A phenylalanine on a strand marks the binding site on this target, a DUF504 domain-containing protein from a Euryarchaeota archaeon. The binder is a 116-residue nanobody. All structures and outcomes here are computed, and none comes from an assay.

Target: MGEPLFPRDVLNRIKWTSGSSLTRAQVVILHRGAPGDRKKIPGSQIISVGHLFFETTEATIPLHRILEIWYDGKLLFDRGSVRNKESD

Starting nanobody: QVQLQESGGGLVQAGGSLRLSCVASGRISSSDLGVWFRQAPGKERKFVAAISDDLTQFAESVKGRFTISRDNAKNTVHLQMNSLKPEDTAVYYCHSENIDTLREYWGKGTQVTVSS

Numbering is sequential along each chain, not an antibody scheme. Initially, binder L33, V35, F37, F47, A50 and Q57 surround that phenylalanine, target F53, while CDR3 meets target H64 and nearby arginines. Each mutant is made from, and compared with, the template: the best design so far.

## Mutant 1

Is Q57R, in the binder's CDR2, a downgrade?

Prediction: Yes, a large one. Q57 packs against target G50 and F53 and hydrogen-bonds to the backbone of target H51, L52 and F53. The mutant cannot be placed confidently, perhaps because arginine is longer and lacks glutamine's hydrogen-bond acceptor.

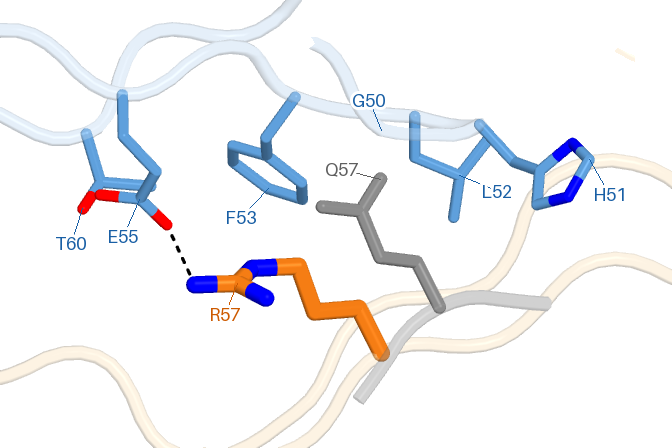
Q57R near target G50, H51, L52 and F53, with the old side chain gray, the new one orange and target residues blue. Here and below, any dashes link polar atoms that lie close in one sampled model; only those that persist from model to model count as bonds in the text.

## Mutant 2

Does the binder gain or lose affinity with A50H, H95W, E97W and D100Q?

Prediction: It is expected to lose heavily. No reliable pose emerges. Histidine may crowd target F53 where alanine fits, and E97W removes the carboxylate that engages target H64 and R65, but no replacement can be singled out.

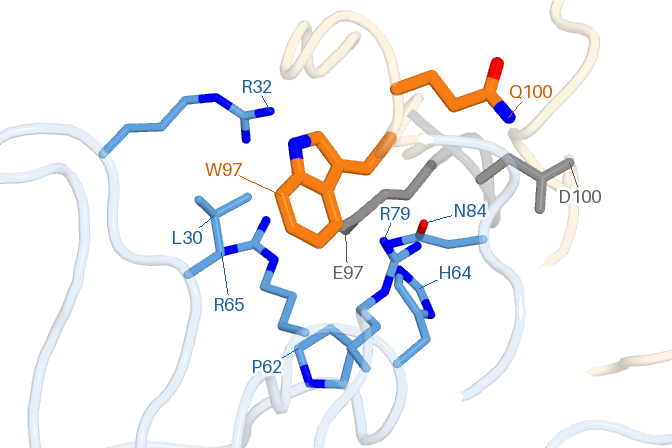
E97W and D100Q, laid onto the template's pose, near target H64, R65 and R79.

## Mutant 3

What is the binding consequence of D100Y in CDR3?

Prediction: None, essentially. The hydrogen bond to target R79 uses the binder's backbone and survives. Tyrosine adds a contact with target N84 without evident benefit, so the template stays.

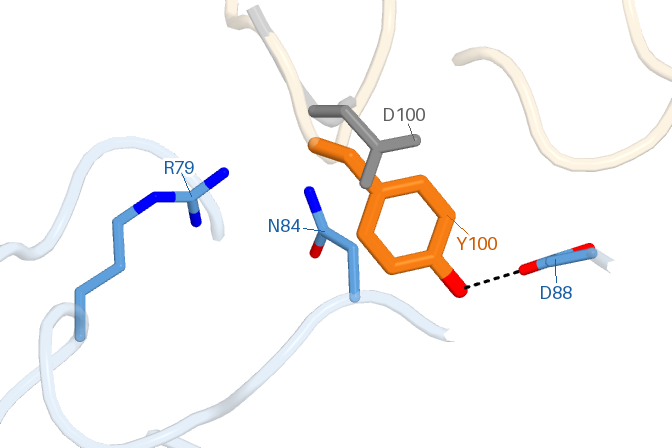
D100Y near target R79, N84 and D88.

## Mutant 4

Should the binder's Q57L count as a downgrade?

Prediction: Yes, a severe one. Leucine's side chain cannot hydrogen-bond to the target backbone, and the pose becomes uncertain. Since a neutral replacement also fails, arginine's charge is unlikely to be the whole problem at this position.

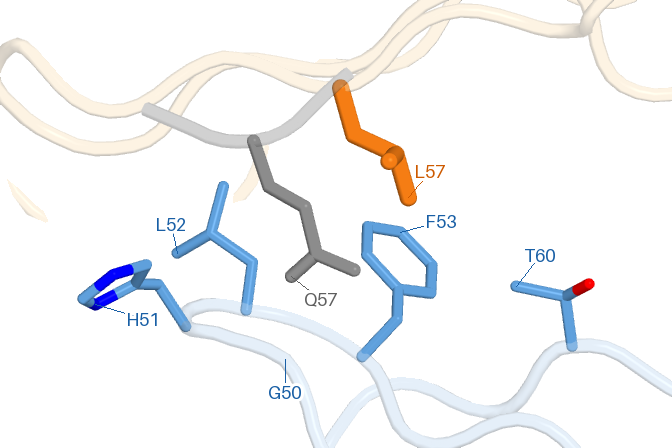
Q57L near target G50, H51, L52 and F53.

## Mutant 5

Do binder replacements L33T, A50T, I51F and L55F raise or lower affinity?

Prediction: Modelled affinity falls sharply. In the template, L33, A50 and L55 cover target L52 and F53, while I51 only grazes target L52. The mutant has no dependable pose; added polarity and bulk may together spoil the fit to this hydrophobic patch.

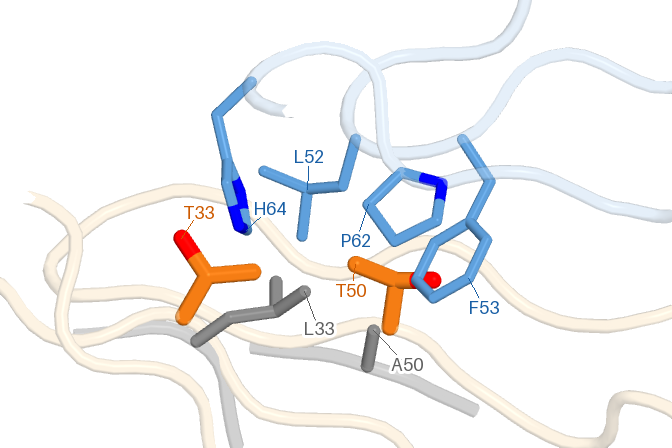
L33T and A50T, laid onto the template's pose, near target L52, F53, P62 and H64.

## Mutant 6

Briefly, what follows from L33Y in CDR1 with E97N in CDR3?

Prediction: A steep decline. The binder's placement is unresolved. Tyrosine may be too large for leucine's spot among target L52, F53, P62 and H64, and neutral asparagine cannot keep the salt bridge to target R65.

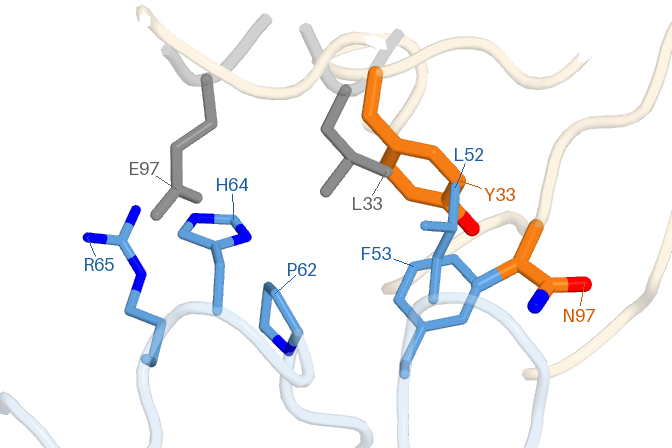
L33Y and E97N near target L52, F53, H64 and R65.

## Mutant 7

Is a binder with L33H, I51V, E97T and L102D a downgrade?

Prediction: Yes, by a wide margin. Without a trustworthy pose, the cause is conjecture. The acid facing target R65 disappears again, position 33 turns polar, and a charge displaces the leucine lying against target L30, H64 and R79.

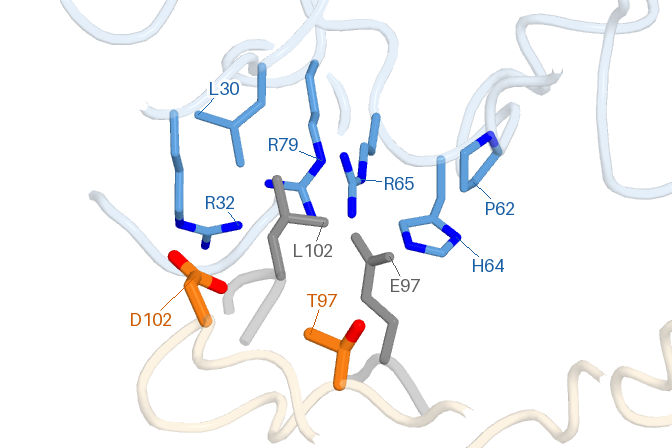
L102D and E97T, laid onto the template's pose, near target L30, H64, R65 and R79.

## Mutant 8

Does S52L in CDR2 gain or lose affinity?

Prediction: Neither; computed affinity is about unchanged. Leucine touches target L52, as serine does, while binder F37 loses contact with target F53. The template stays.

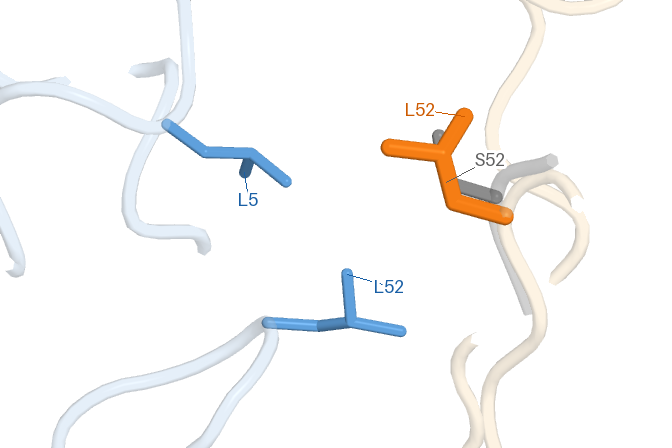
Binder S52L near target L5 and L52.

## Mutant 9

What does H95Y in CDR3 mean for binding?

Prediction: Decline. H95 only brushes target R65, yet the mutant has no convincing pose. The contacts do not explain this loss.

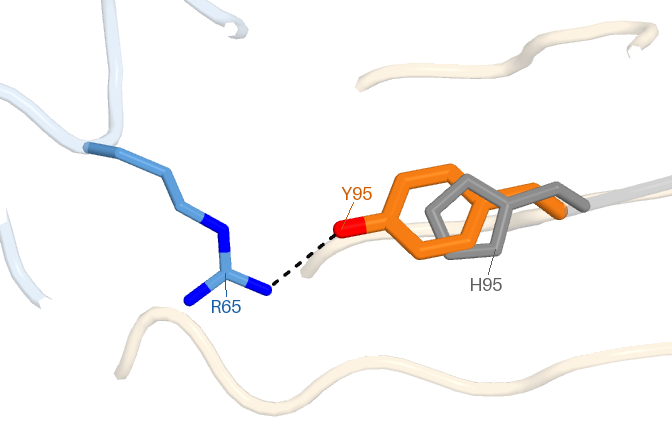
H95Y near target R65.

## Mutant 10

Is combining the binder's S52L and D100Y a downgrade?

Prediction: No, a large upgrade, and it becomes the template. Binder L52 now reaches target M1 and L5 as well as target L52. Y100 keeps its backbone bond to target R79 and rests against target P4. Binder I99 also gains target P4, and L102 gains target V82, although binder L33 and F37 lose target P62 and F53, respectively.

Neither replacement helps alone, which suggests that the two larger side chains cooperate in holding the target's N-terminal segment.

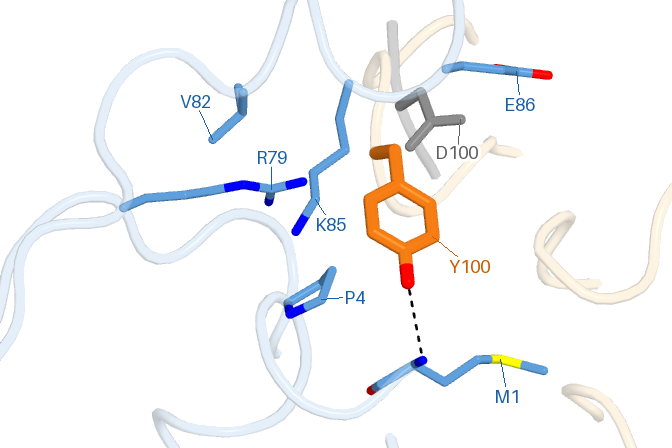
D100Y near target M1, P4, R79 and V82.

## Mutant 11

Does affinity rise or fall with binder replacements D53I, H95E, N98Y and T101V?

Prediction: It is expected to fall greatly. D53 has no steady contact, and H95, N98 and T101 merely skim target R65, H64 and E86, respectively. No clear pose results, which these contacts do little to explain, though position 95 is also sensitive when changed alone.

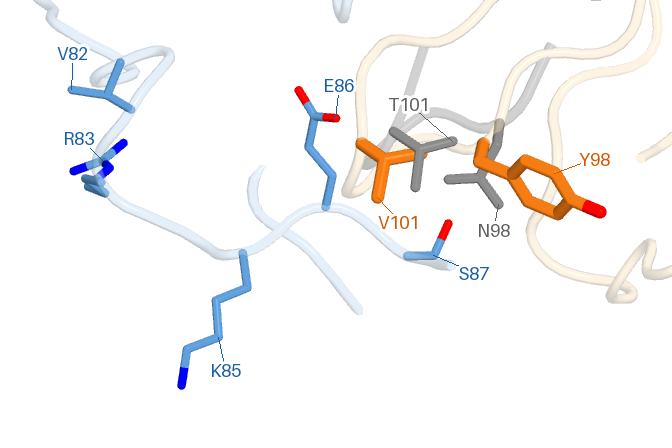
T101V and N98Y near target V82, R83, K85 and E86.

## Mutant 12

What verdict describes the effect of D54S in CDR2?

Prediction: Improvement. The template takes up S54. Neither aspartate nor serine touches the target steadily, so the contacts leave the gain unexplained.

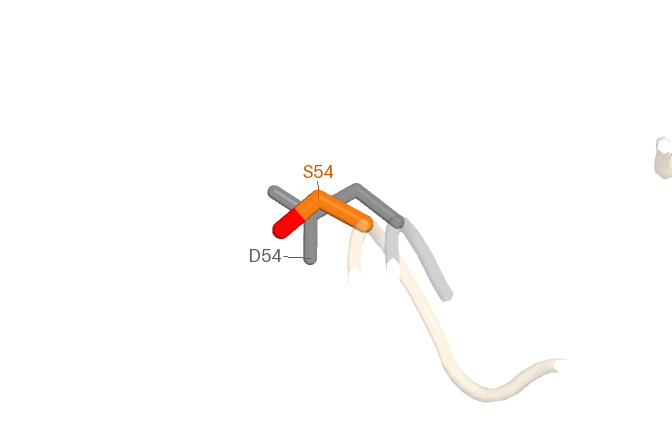
D54S, with no target residue close enough to draw.

## Mutant 13

Is the binder's Q57I a step down from this template?

Prediction: Yes, a long step down. Isoleucine lies against target H51 and L52 but makes none of glutamine's hydrogen bonds. Binder L33 shifts from target L52 and F53 to H64, and binder V35 also loses target F53. All three single replacements at 57 point to the amide as an anchor.

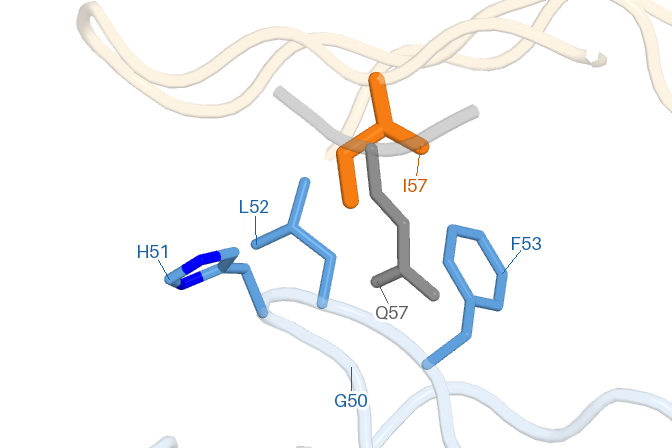
Q57I near target G50, H51, L52 and F53.

## Mutant 14

Does T101L in CDR3 gain or lose affinity?

Prediction: It loses modelled affinity. In the current template, T101 sits against target N84 and E86, whereas leucine makes no lasting contact. A small polar side chain probably suits this polar loop better.

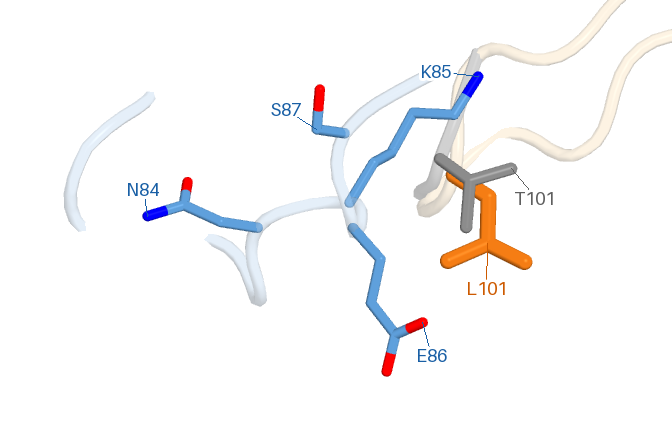
T101L near target N84, K85, E86 and S87.

## Mutant 15

In brief, what comes of binder replacements L52G, L55F, Q57R and L102I?

Prediction: A large decline. The complex cannot be modelled with confidence. Q57R, damaging alone in the starting design, may be enough, and glycine also removes the side chain touching target L5 and L52.

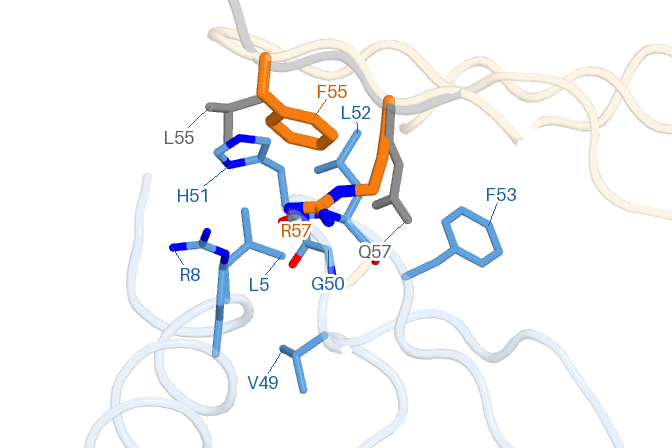
Q57R and L55F, laid onto the template's pose, near target G50, H51, L52 and F53.

## Mutant 16

Do binder replacements I28L, S31N, L33I and L102F amount to a downgrade?

Prediction: No, an upgrade, and all four are kept. F102 retains leucine's contacts with target L30, H64 and R79 and its backbone bond to target R32, and adds packing against target R65. In CDR1, I33 still covers target L52 and F53, N31 grazes target K85 and E86, and position 28 still has no steady contact. An aromatic ring plausibly suits the histidine and arginines around it, but its share of the gain is not isolated.

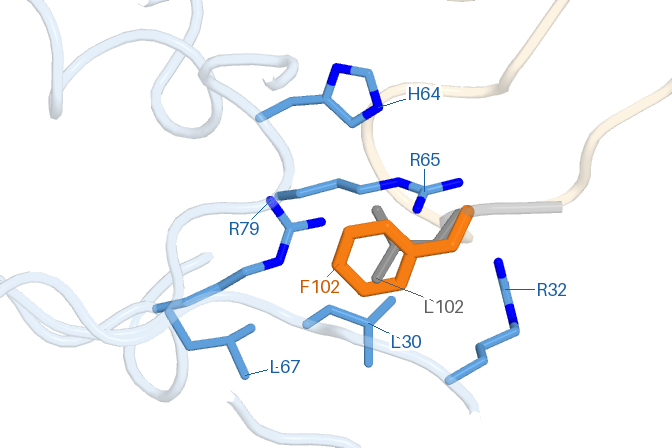
L102F near target L30, R32, H64, R65 and R79.

## What this target wants

The last mutant is the best overall, predicted to bind far better than the start. It carries I28L, S31N, L33I, S52L, D54S, D100Y and L102F.

Final nanobody: QVQLQESGGGLVQAGGSLRLSCVASGRLSSNDIGVWFRQAPGKERKFVAAILDSLTQFAESVKGRFTISRDNAKNTVHLQMNSLKPEDTAVYYCHSENIYTFREYWGKGTQVTVSS

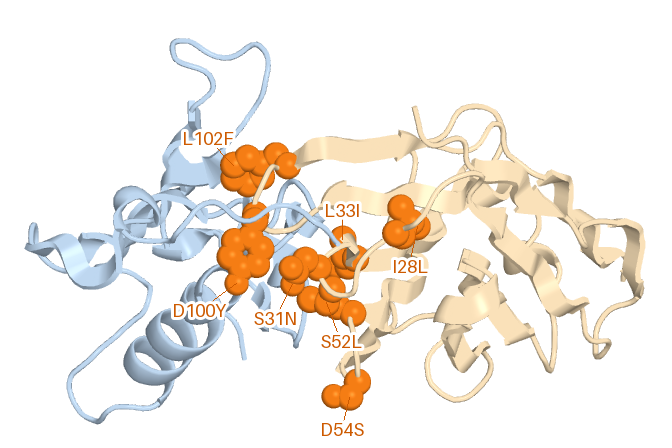
The final complex, with the target pale blue, the binder pale orange and side chains that differ from the start as orange spheres.

The predictions favor glutamine at binder position 57, bonded to the target backbone from H51 to F53. Around target L52 and F53, they favor a hydrophobic binder surface: aliphatic residues at 33, 35, 52 and 55, phenylalanines at 37 and 47, and a small alanine at 50. Binder L52 and Y100 pay off as a pair, and S54 helps without steady contact.

In CDR3, the favored design keeps E97 and E104 as acidic partners for target R65, with E104 also bridging to target R32. Large side chains at 99, 100 and 102 cover target P4, L30, H64 and V82, while their backbones bond to target R79 or R32.

The predictions argue against arginine or aliphatic residues at binder position 57, tyrosine at 95 and leucine at 101. Removing the acid at 97, enlarging 50 or making 33 polar also looks unfavorable, though that evidence comes only from combined replacements.